The target was the transcriptional activator HlyU from Alphaproteobacteria.

Target sequence: MAGFFSNLFGGGNKDGRPAPAETVEYNGYHITPEPLADGGQFRIAALIECDVGGERKSHQLIRADVLSDYDAAVEASLSKARQAIDQQGTALFD

Starting antibody Fv, with heavy (HC) and light (LC) chains each numbered sequentially: VH: QVQLVQSGAEVKKPGASVKVSCKASGYPFTNLGINWVRQAPRQGLEWMGMIFANKGDTRYAQKFKDRVTMTRDTSTSTVYMELSSLRSEDTAVYYCARKRFTDSGKLAGYWGQGTLVTVSS VL: DIVMTQTPLSLSVTPGQPASISCRSSESLVDSLGLTALYWYLHKPGQPPQLLIYLVSKRASGVPDRFSGSGSGTDFTLKISRVEAEDVGVYYCMQSVQDPHTFGGGTKVEIK

Co-folded model of the target and the binder:
């Protein structure tokens, strides 16, 4: 997963680019939960990717919700991403 | 292969400070929080606070807020916990810990080996 | 601070028999999105603590299926369906829904 799990973090990456959490496969989509630090809490966010017509498409899901527990924020980010995929499918990439 | 390696045991006098290091290896330094937890002799576990390694943001338990400082050095993948104005009740094993989701989608917990800090006159 | 109360303080269990540990919180551990930040750890002698269960009922990586967690709101349970010799240690529940994160007082599990 070199493209969005940059193993060059720490050495070659800028400080502002967080290392993503592990990617989860869901119904042919790849979801990378990436909660964003926000005032000592974590904003629900995930990168959603899918191959559509031979091209890798991506959508950055960012929500208003924040949680104080990182592991809960990761789980919520996955849940909300799955929900978005179920509701919109490839329309996420429009 | 994620590993957290802590600095060695320390003996301190009351009023001194201690700085414990925790070096992450096996994976890149991440935006995940690194927690510090201690255990005094014959007592349970006590959370002291956490640091977000990539941005350096911290959250401290109120009990330690005036005496604890957590920092990181991204070039060496190391976080530090410094506790000042030491007292005998600060005698404890100090752990750094983090969690990471694995490829299977399950959470894994990683803990340093622990650092014994003994405070005695 | 959220107080975490564990019962019993200790268990002496015949190998192969079940064990059950209760954890109660002084406040709800349910967050604004309906997730419950309740964790279980095992602290074996001579080792750092290890994560067993996260978010009430999810087994951490590498944890055998004889461990299960359940509960809601303020009342939680860890069950070991068949206790083995390697399960000896002190079990802690922990909440991280708010700062400070707090642990229960621990439950020591021994083989009789």
């Amino acid at each position: 997963m070199a493209g969005f799990f940059s193993n060059l973090f720490g050495g070659g990456n800028k400080d502002g680019r967080p290392a993503p959490a592990e990617t989860v496969e869901y119904n042919g989509y790849h979801i990378t939960p990436e909660p964003l630090a926000d005032g000592g809490q974590f904003r629900i966010a995930a990168l959603i990717e899918c191959d559509v017509g031979g091209e890798r498409k991506s959508h950055q899901l960012i929500r208003a919700d924040v949680l104080s527990d990182y592991d809960a924020a990761v789980e919520a980010s996955l849940s909300k991403a799955r929900q978005a995929i179920d509701q919109q499918g490839t329309a996420l990439f429009d | 292969q994620v590993q957290l390696v802590q600095s060695g045991a320390e003996v301190k006098k009351p009023g001194a400070s201690v700085k414990v290091s925790c070096k992450a290896s096996g994976y890149p330094f991440t935006n995940l929080g690194i927690n510090w937890v201690r255990q005094a002799p014959r007592q349970g576990l006590e959370w002291m606070g956490m640091i977000f390694a990539n941005k350096g943001d911290t959250r401290y338990a109120q009990k330690f807020k005036d005496r604890v400082t957590m920092t990181r050095d991204t070039s060496t993948s190391t976080v530090y916990m410094e506790l000042s104005s030491l007292r005998s009740e600060d005698t404890a094993v100090y752990y750094c810990a983090r969690k990471r989701f694995t490829d299977s989608g399950k959470l894994a917990g990683y803990w340093g080996q622990g650092t014994l800090v003994t405070v005695s006159s | 601070d959220i107080v975490m109360t564990q019962t019993p303080l200790s268990l002496s269990v015949t190998p192969g028999q079940p064990a059950s540990i209760s954890c109660r919180s002084s406040e709800s551990l349910v967050d604004s999105l309906g997730l419950t930040a309740l964790y279980w750890y095992l602290h074996k002698p001579g080792q750092p603590p290890q994560l067993l269960i996260y978010l009430v009922s999810k087994r951490a990586s590498g944890v055998p299926d004889r461990f299960s967690g359940s509960g809601s709101g303020t009342d939680f349970t860890l069950k070991i369906s068949r206790v083995e010799a390697e399960d000896v240690g002190v079990y802690y529940c922990m909440q991280s829904v708010q700062d400070p994160h707090t642990f229960g007082g621990g439950t020591k599990v021994e083989i009789k």

All structures and binding effects here were computed rather than measured.

The affinity prediction for HC Pro28Val showed no real departure from the starting design, which remained the current lead. In CDR-H1, the proline had rested against target Asn7 and Phe9. Valine found no lasting partner and the pose shifted, suggesting that those contacts were dispensable.

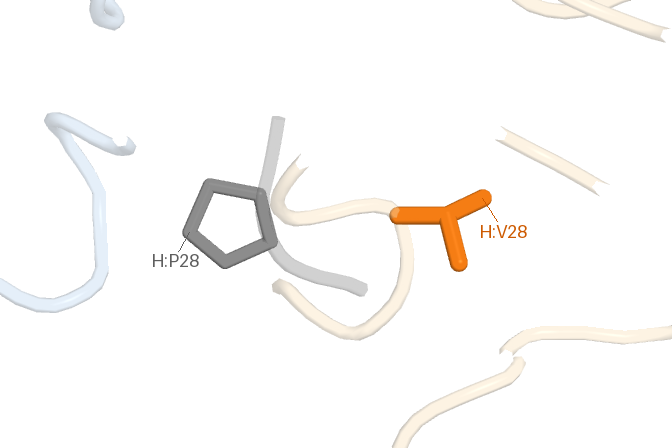
HC Pro28Val, with the old binder overlaid on the new pose: old side chain gray, new one orange, and no target residue (otherwise blue) near enough to draw. The close-ups each come from a single predicted structure, whose polar contacts are dashed; the text goes by what most predictions agree on, which may be fewer bonds.

HC Arg100Leu was flagged as probably binding far more loosely than the current lead. The CDR-H3 arginine had lain against target Glu22, so leucine may have removed a useful charge match, but the variant could not be placed reliably.

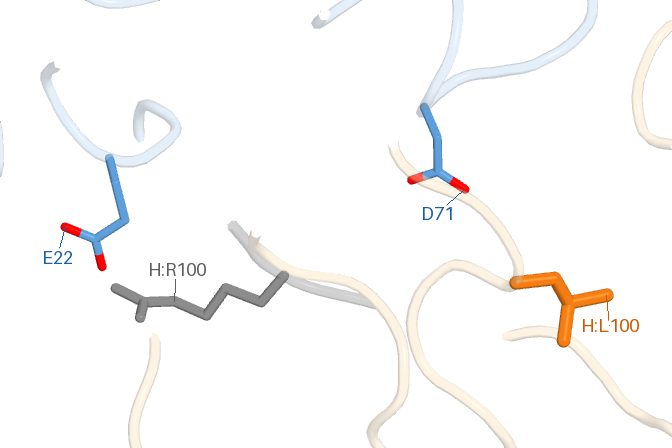
HC Arg100Leu overlaid on the earlier pose, with target Glu22 and Asp71.

With HC Phe101Leu, predicted binding went up. This CDR-H3 position kept its contact with target Glu22 and exchanged Val74 for Pro33. A smaller, branched side chain may have fitted that surface better than a ring. The variant became the current lead.

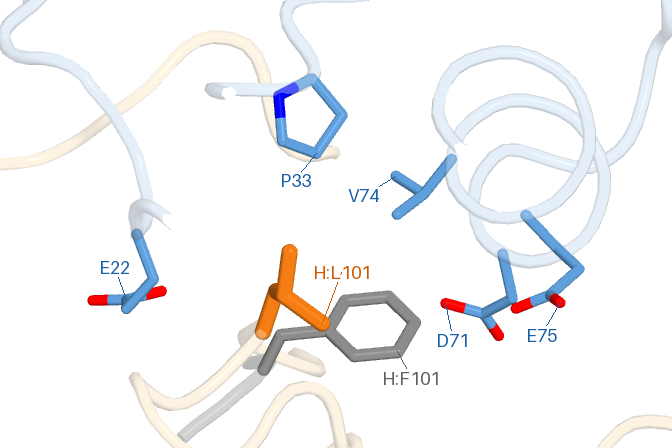
HC Phe101Leu with target Glu22, Pro33 and Val74.

For LC Leu35Tyr, the computed binding outlook was positive, and the replacement was kept. In CDR-L1, tyrosine met the same target helix residues as leucine: Ala72, Glu75 and Ala76. The pose shifted and LC Lys58 lost its salt bridge to target Glu75, but the broader ring perhaps covered the small alanines more fully.

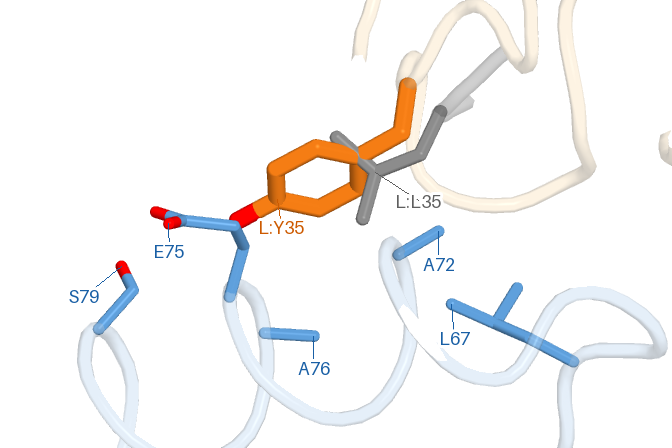
LC Leu35Tyr with target Ala72, Glu75 and Ala76.

Per the model, LC Leu33Lys probably impaired recognition of the target, and it was dropped. Lysine preserved this CDR-L1 position's contacts with target Asp65 and Leu67 and added a salt bridge to Asp65. However, the pose moved and LC Asp31 came away from target Leu67, which may have outweighed the new charge pair.

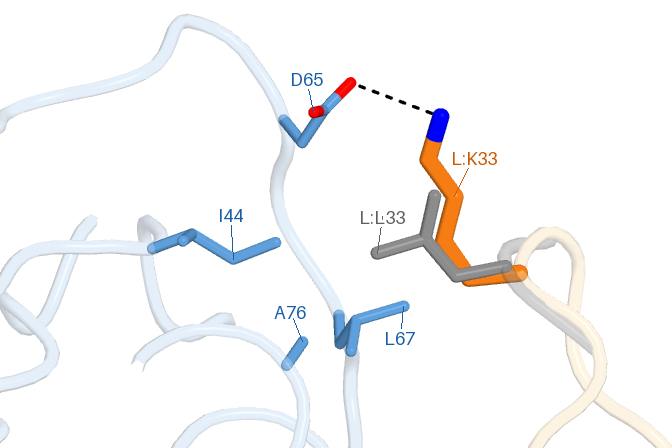
LC Leu33Lys with target Asp65 and Leu67.

The affinity prediction for LC Ala37Arg was a steep decline from the current lead. The CDR-L1 alanine had sat against target Asp69. Arginine offered a complementary charge but gave no dependable pose, possibly because it was too long for the space.

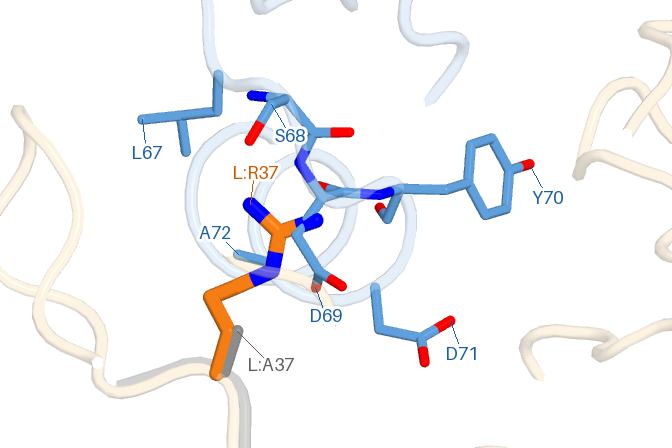
LC Ala37Arg overlaid on the earlier pose, with target Leu67 through Ala72.

HC Arg100Trp/LC Leu55Tyr came out as probably much looser than the current lead, with no trustworthy modelled pose. The arginine had only grazed target Ala21 and Glu22, while the CDR-L2 leucine lay against target Ala72 and Glu75. Either aromatic replacement could have crowded the interface.

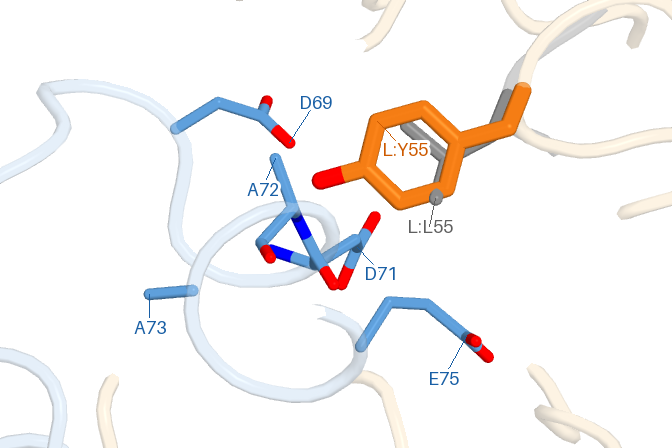
LC Leu55Tyr overlaid on the earlier pose, with target Ala72 and Glu75.

With HC Gly105Arg/LC Leu55Asp, predicted binding fell sharply and the pose changed. In CDR-H3, glycine had skimmed target Val24 and Glu75, whereas arginine formed a salt bridge with Glu75. LC position 55 lost target Ala72 and Glu75 and merely brushed Val24 and Glu25. Aspartate plausibly suited the acidic helix poorly, though neither replacement was tested alone.

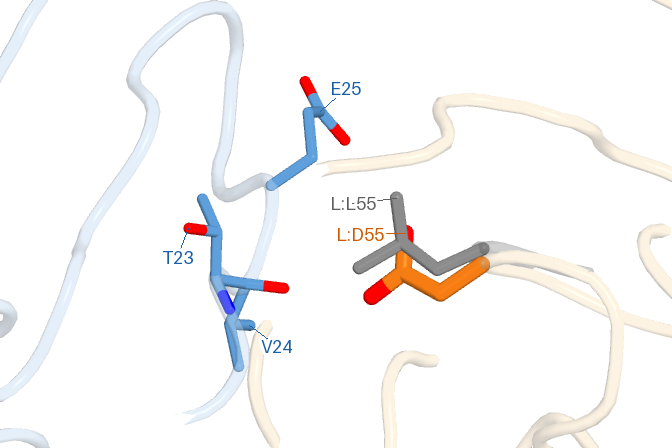
LC Leu55Asp with target Thr23, Val24 and Glu25, the old binder overlaid on the new pose.

For HC Lys99His/LC Asp31Glu, the computed binding outlook was strongly positive, making this the current lead. In CDR-H3, histidine swapped lysine's salt bridge to target Asp71 for a hydrogen bond. In CDR-L1, the longer glutamate retained target Leu67 and added hydrogen bonds to Ser68 and the backbone of Ser68 and Asp69.

As the pose shifted, LC Lys58 regained its bridge to target Glu75, while HC Arg59 lost its bond to the target Ser68 backbone and LC Leu33 left target Leu67. The gain could not be assigned to either replacement alone.

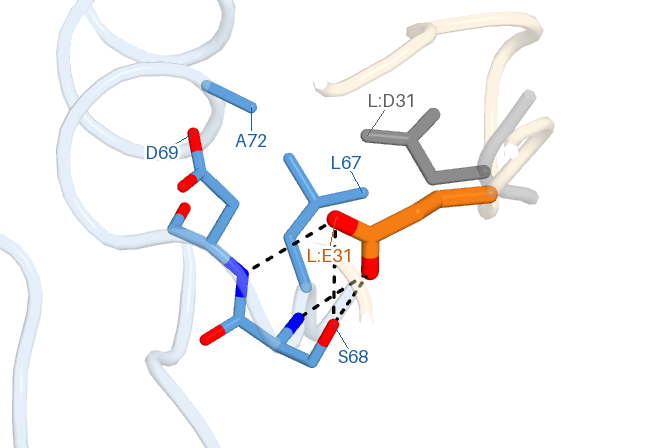
LC Asp31Glu with target Leu67, Ser68 and Asp69.

Per the model, HC Asp103Ser probably left recognition intact, and the current lead stood. The CDR-H3 aspartate had shared a backbone-to-backbone hydrogen bond with target Glu25, while serine hardly reached Ala19, Pro20 and Ala21. In the shifted pose, a new salt bridge from HC Arg100 to target Glu22 may have compensated.

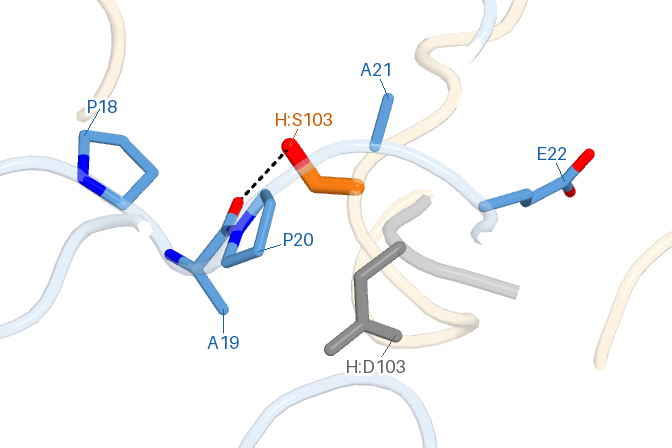
HC Asp103Ser with target Ala19, Pro20 and Ala21, the old binder overlaid on the new pose.

Predicted affinity for LC Leu33Trp/LC Leu55Lys declined greatly from the current lead. The first leucine had contacted target Asp65, and the second Ala72 and Glu75. Added bulk or charge might have spoiled that packing, but without a reliable pose the cause stayed unclear.

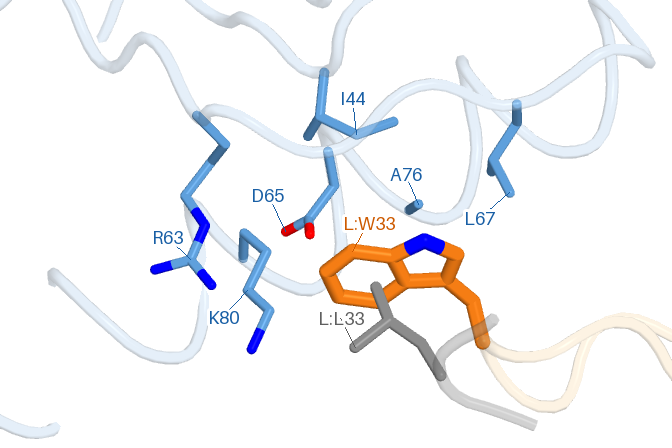
LC Leu33Trp with target Ile44, Asp65 and Leu67.

HC Thr30Asn/Leu101Tyr/Asp103Ser was flagged in the prediction as probably far looser than the current lead. The pose shifted, CDR-H1 position 30 nearly lost target Glu22, and HC position 103 gave up its backbone bond to target Glu25.

HC Leu101 had made a backbone hydrogen bond to target Glu22 and nestled among Val24, Pro33, Val74 and Leu78. Tyrosine kept the last two but hydrogen-bonded instead to target Glu75 and the Asp71 backbone. Together, the replacements apparently loosened the hold around target Glu22.

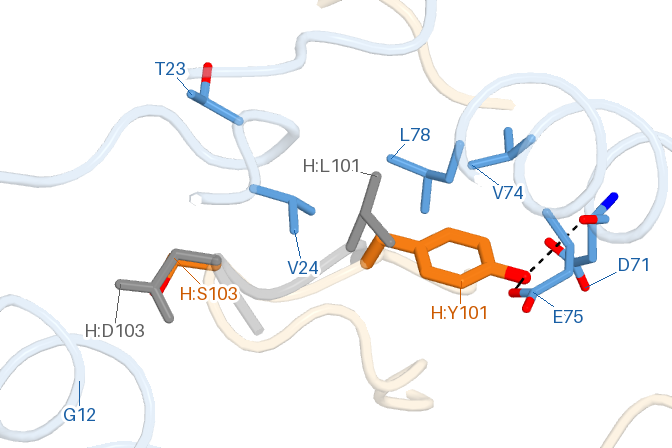
HC Leu101Tyr/Asp103Ser with target Val24, Asp71, Val74, Glu75 and Leu78, the old binder overlaid on the new pose.

For HC Tyr27Asp/HC Gly33Leu/LC Glu31Asp, the modelled binding outlook was favorable, and all three were carried forward. In CDR-H1, position 27 stayed peripheral, while leucine reached target Phe42 and Tyr70, where glycine had lacked a stable contact. The pose shifted, bringing HC Met50, Phe52 and Arg59 against target Phe42, Ala37 and Gly40, respectively.

The restored LC Asp31 kept target Leu67 but lost glutamate's hydrogen bonds. HC Leu101 also left target Val74, and LC Val97 lost its backbone bond to target Ser68. New hydrophobic packing may have outweighed these losses, although no replacement was isolated.

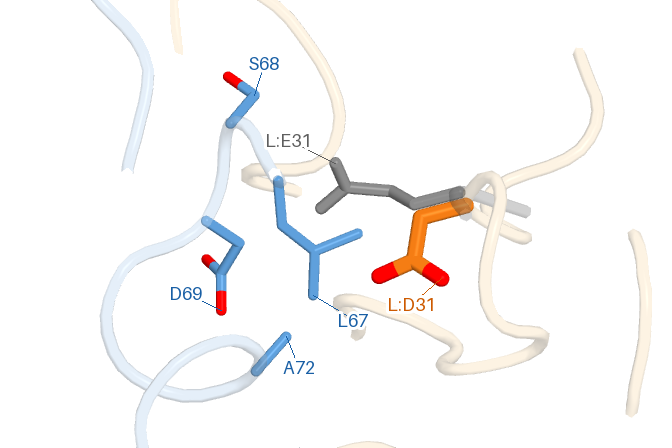
LC Glu31Asp with target Leu67, Ser68 and Asp69.

Per the model, HC Leu101Tyr alone probably impaired recognition, so leucine stayed. Tyrosine touched target Val74 and hydrogen-bonded to Glu75, abandoning Glu22, Val24, Pro33 and Leu78. In the shifted pose, HC Arg98 and Arg100 also lost target Glu22. As with phenylalanine, a ring seemed the poorer fit.

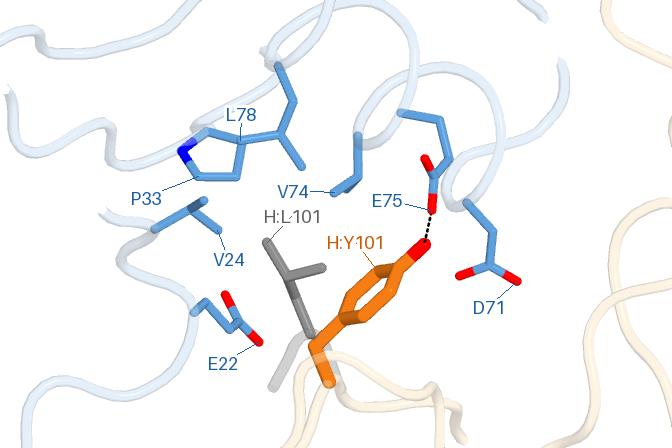
HC Leu101Tyr with target Glu22, Val24, Pro33, Val74, Glu75 and Leu78.

Predicted affinity for HC Phe52Tyr stayed about level with the current lead, which was retained. The CDR-H2 ring kept target Ala37 and Phe42, lost Tyr70 and gained a hydrogen bond to the Pro35 backbone, apparently an even trade.

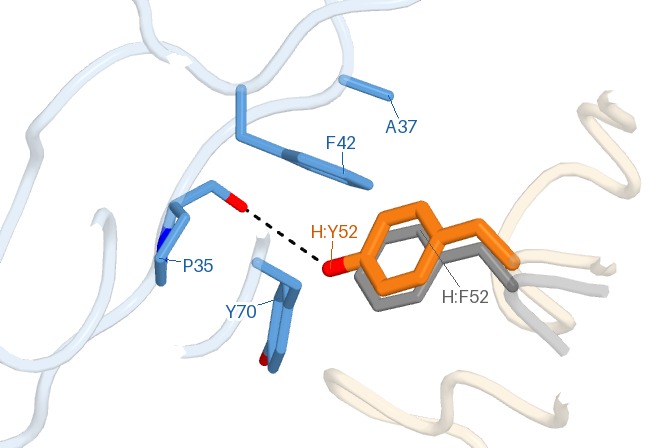
HC Phe52Tyr with target Pro35, Ala37, Phe42 and Tyr70.

The best design overall, predicted to bind far better than the start, carried HC Tyr27Asp/Gly33Leu/Lys99His/Phe101Leu and LC Leu35Tyr: VH: QVQLVQSGAEVKKPGASVKVSCKASGDPFTNLLINWVRQAPRQGLEWMGMIFANKGDTRYAQKFKDRVTMTRDTSTSTVYMELSSLRSEDTAVYYCARHRLTDSGKLAGYWGQGTLVTVSS VL: DIVMTQTPLSLSVTPGQPASISCRSSESLVDSLGYTALYWYLHKPGQPPQLLIYLVSKRASGVPDRFSGSGSGTDFTLKISRVEAEDVGVYYCMQSVQDPHTFGGGTKVEIK

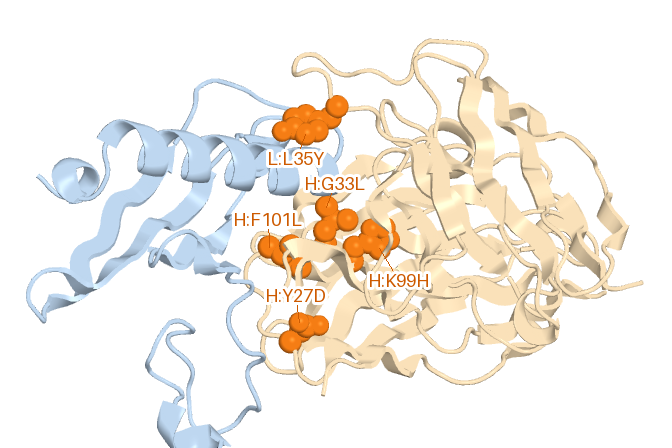
The final complex, with the target pale blue, the binder pale orange and side chains differing from the start as orange spheres.

For this target, the predictions favored leucine over aromatics at HC 101, against target Val24, Pro33 and Leu78, and tyrosine at LC 35, along the target helix. Hydrophobic HC Leu33, Met50 and Phe52 covered target Phe42, though the support for that leucine came from a combined variant.

The target's acidic residues were best served by polar partners: HC Arg98 and Arg100 at Glu22, LC Tyr39 and Ser96 at Asp69, LC Lys58 at Glu75, and HC His99, also tested only in combination, at Asp71.

The predictions favored keeping alanine at LC 37, arginine at HC 100 and leucine at LC 33 and 55, although LC 55 was never varied alone. They argued against adding bulk or charge at those LC packing sites simply because an acidic target residue lay nearby.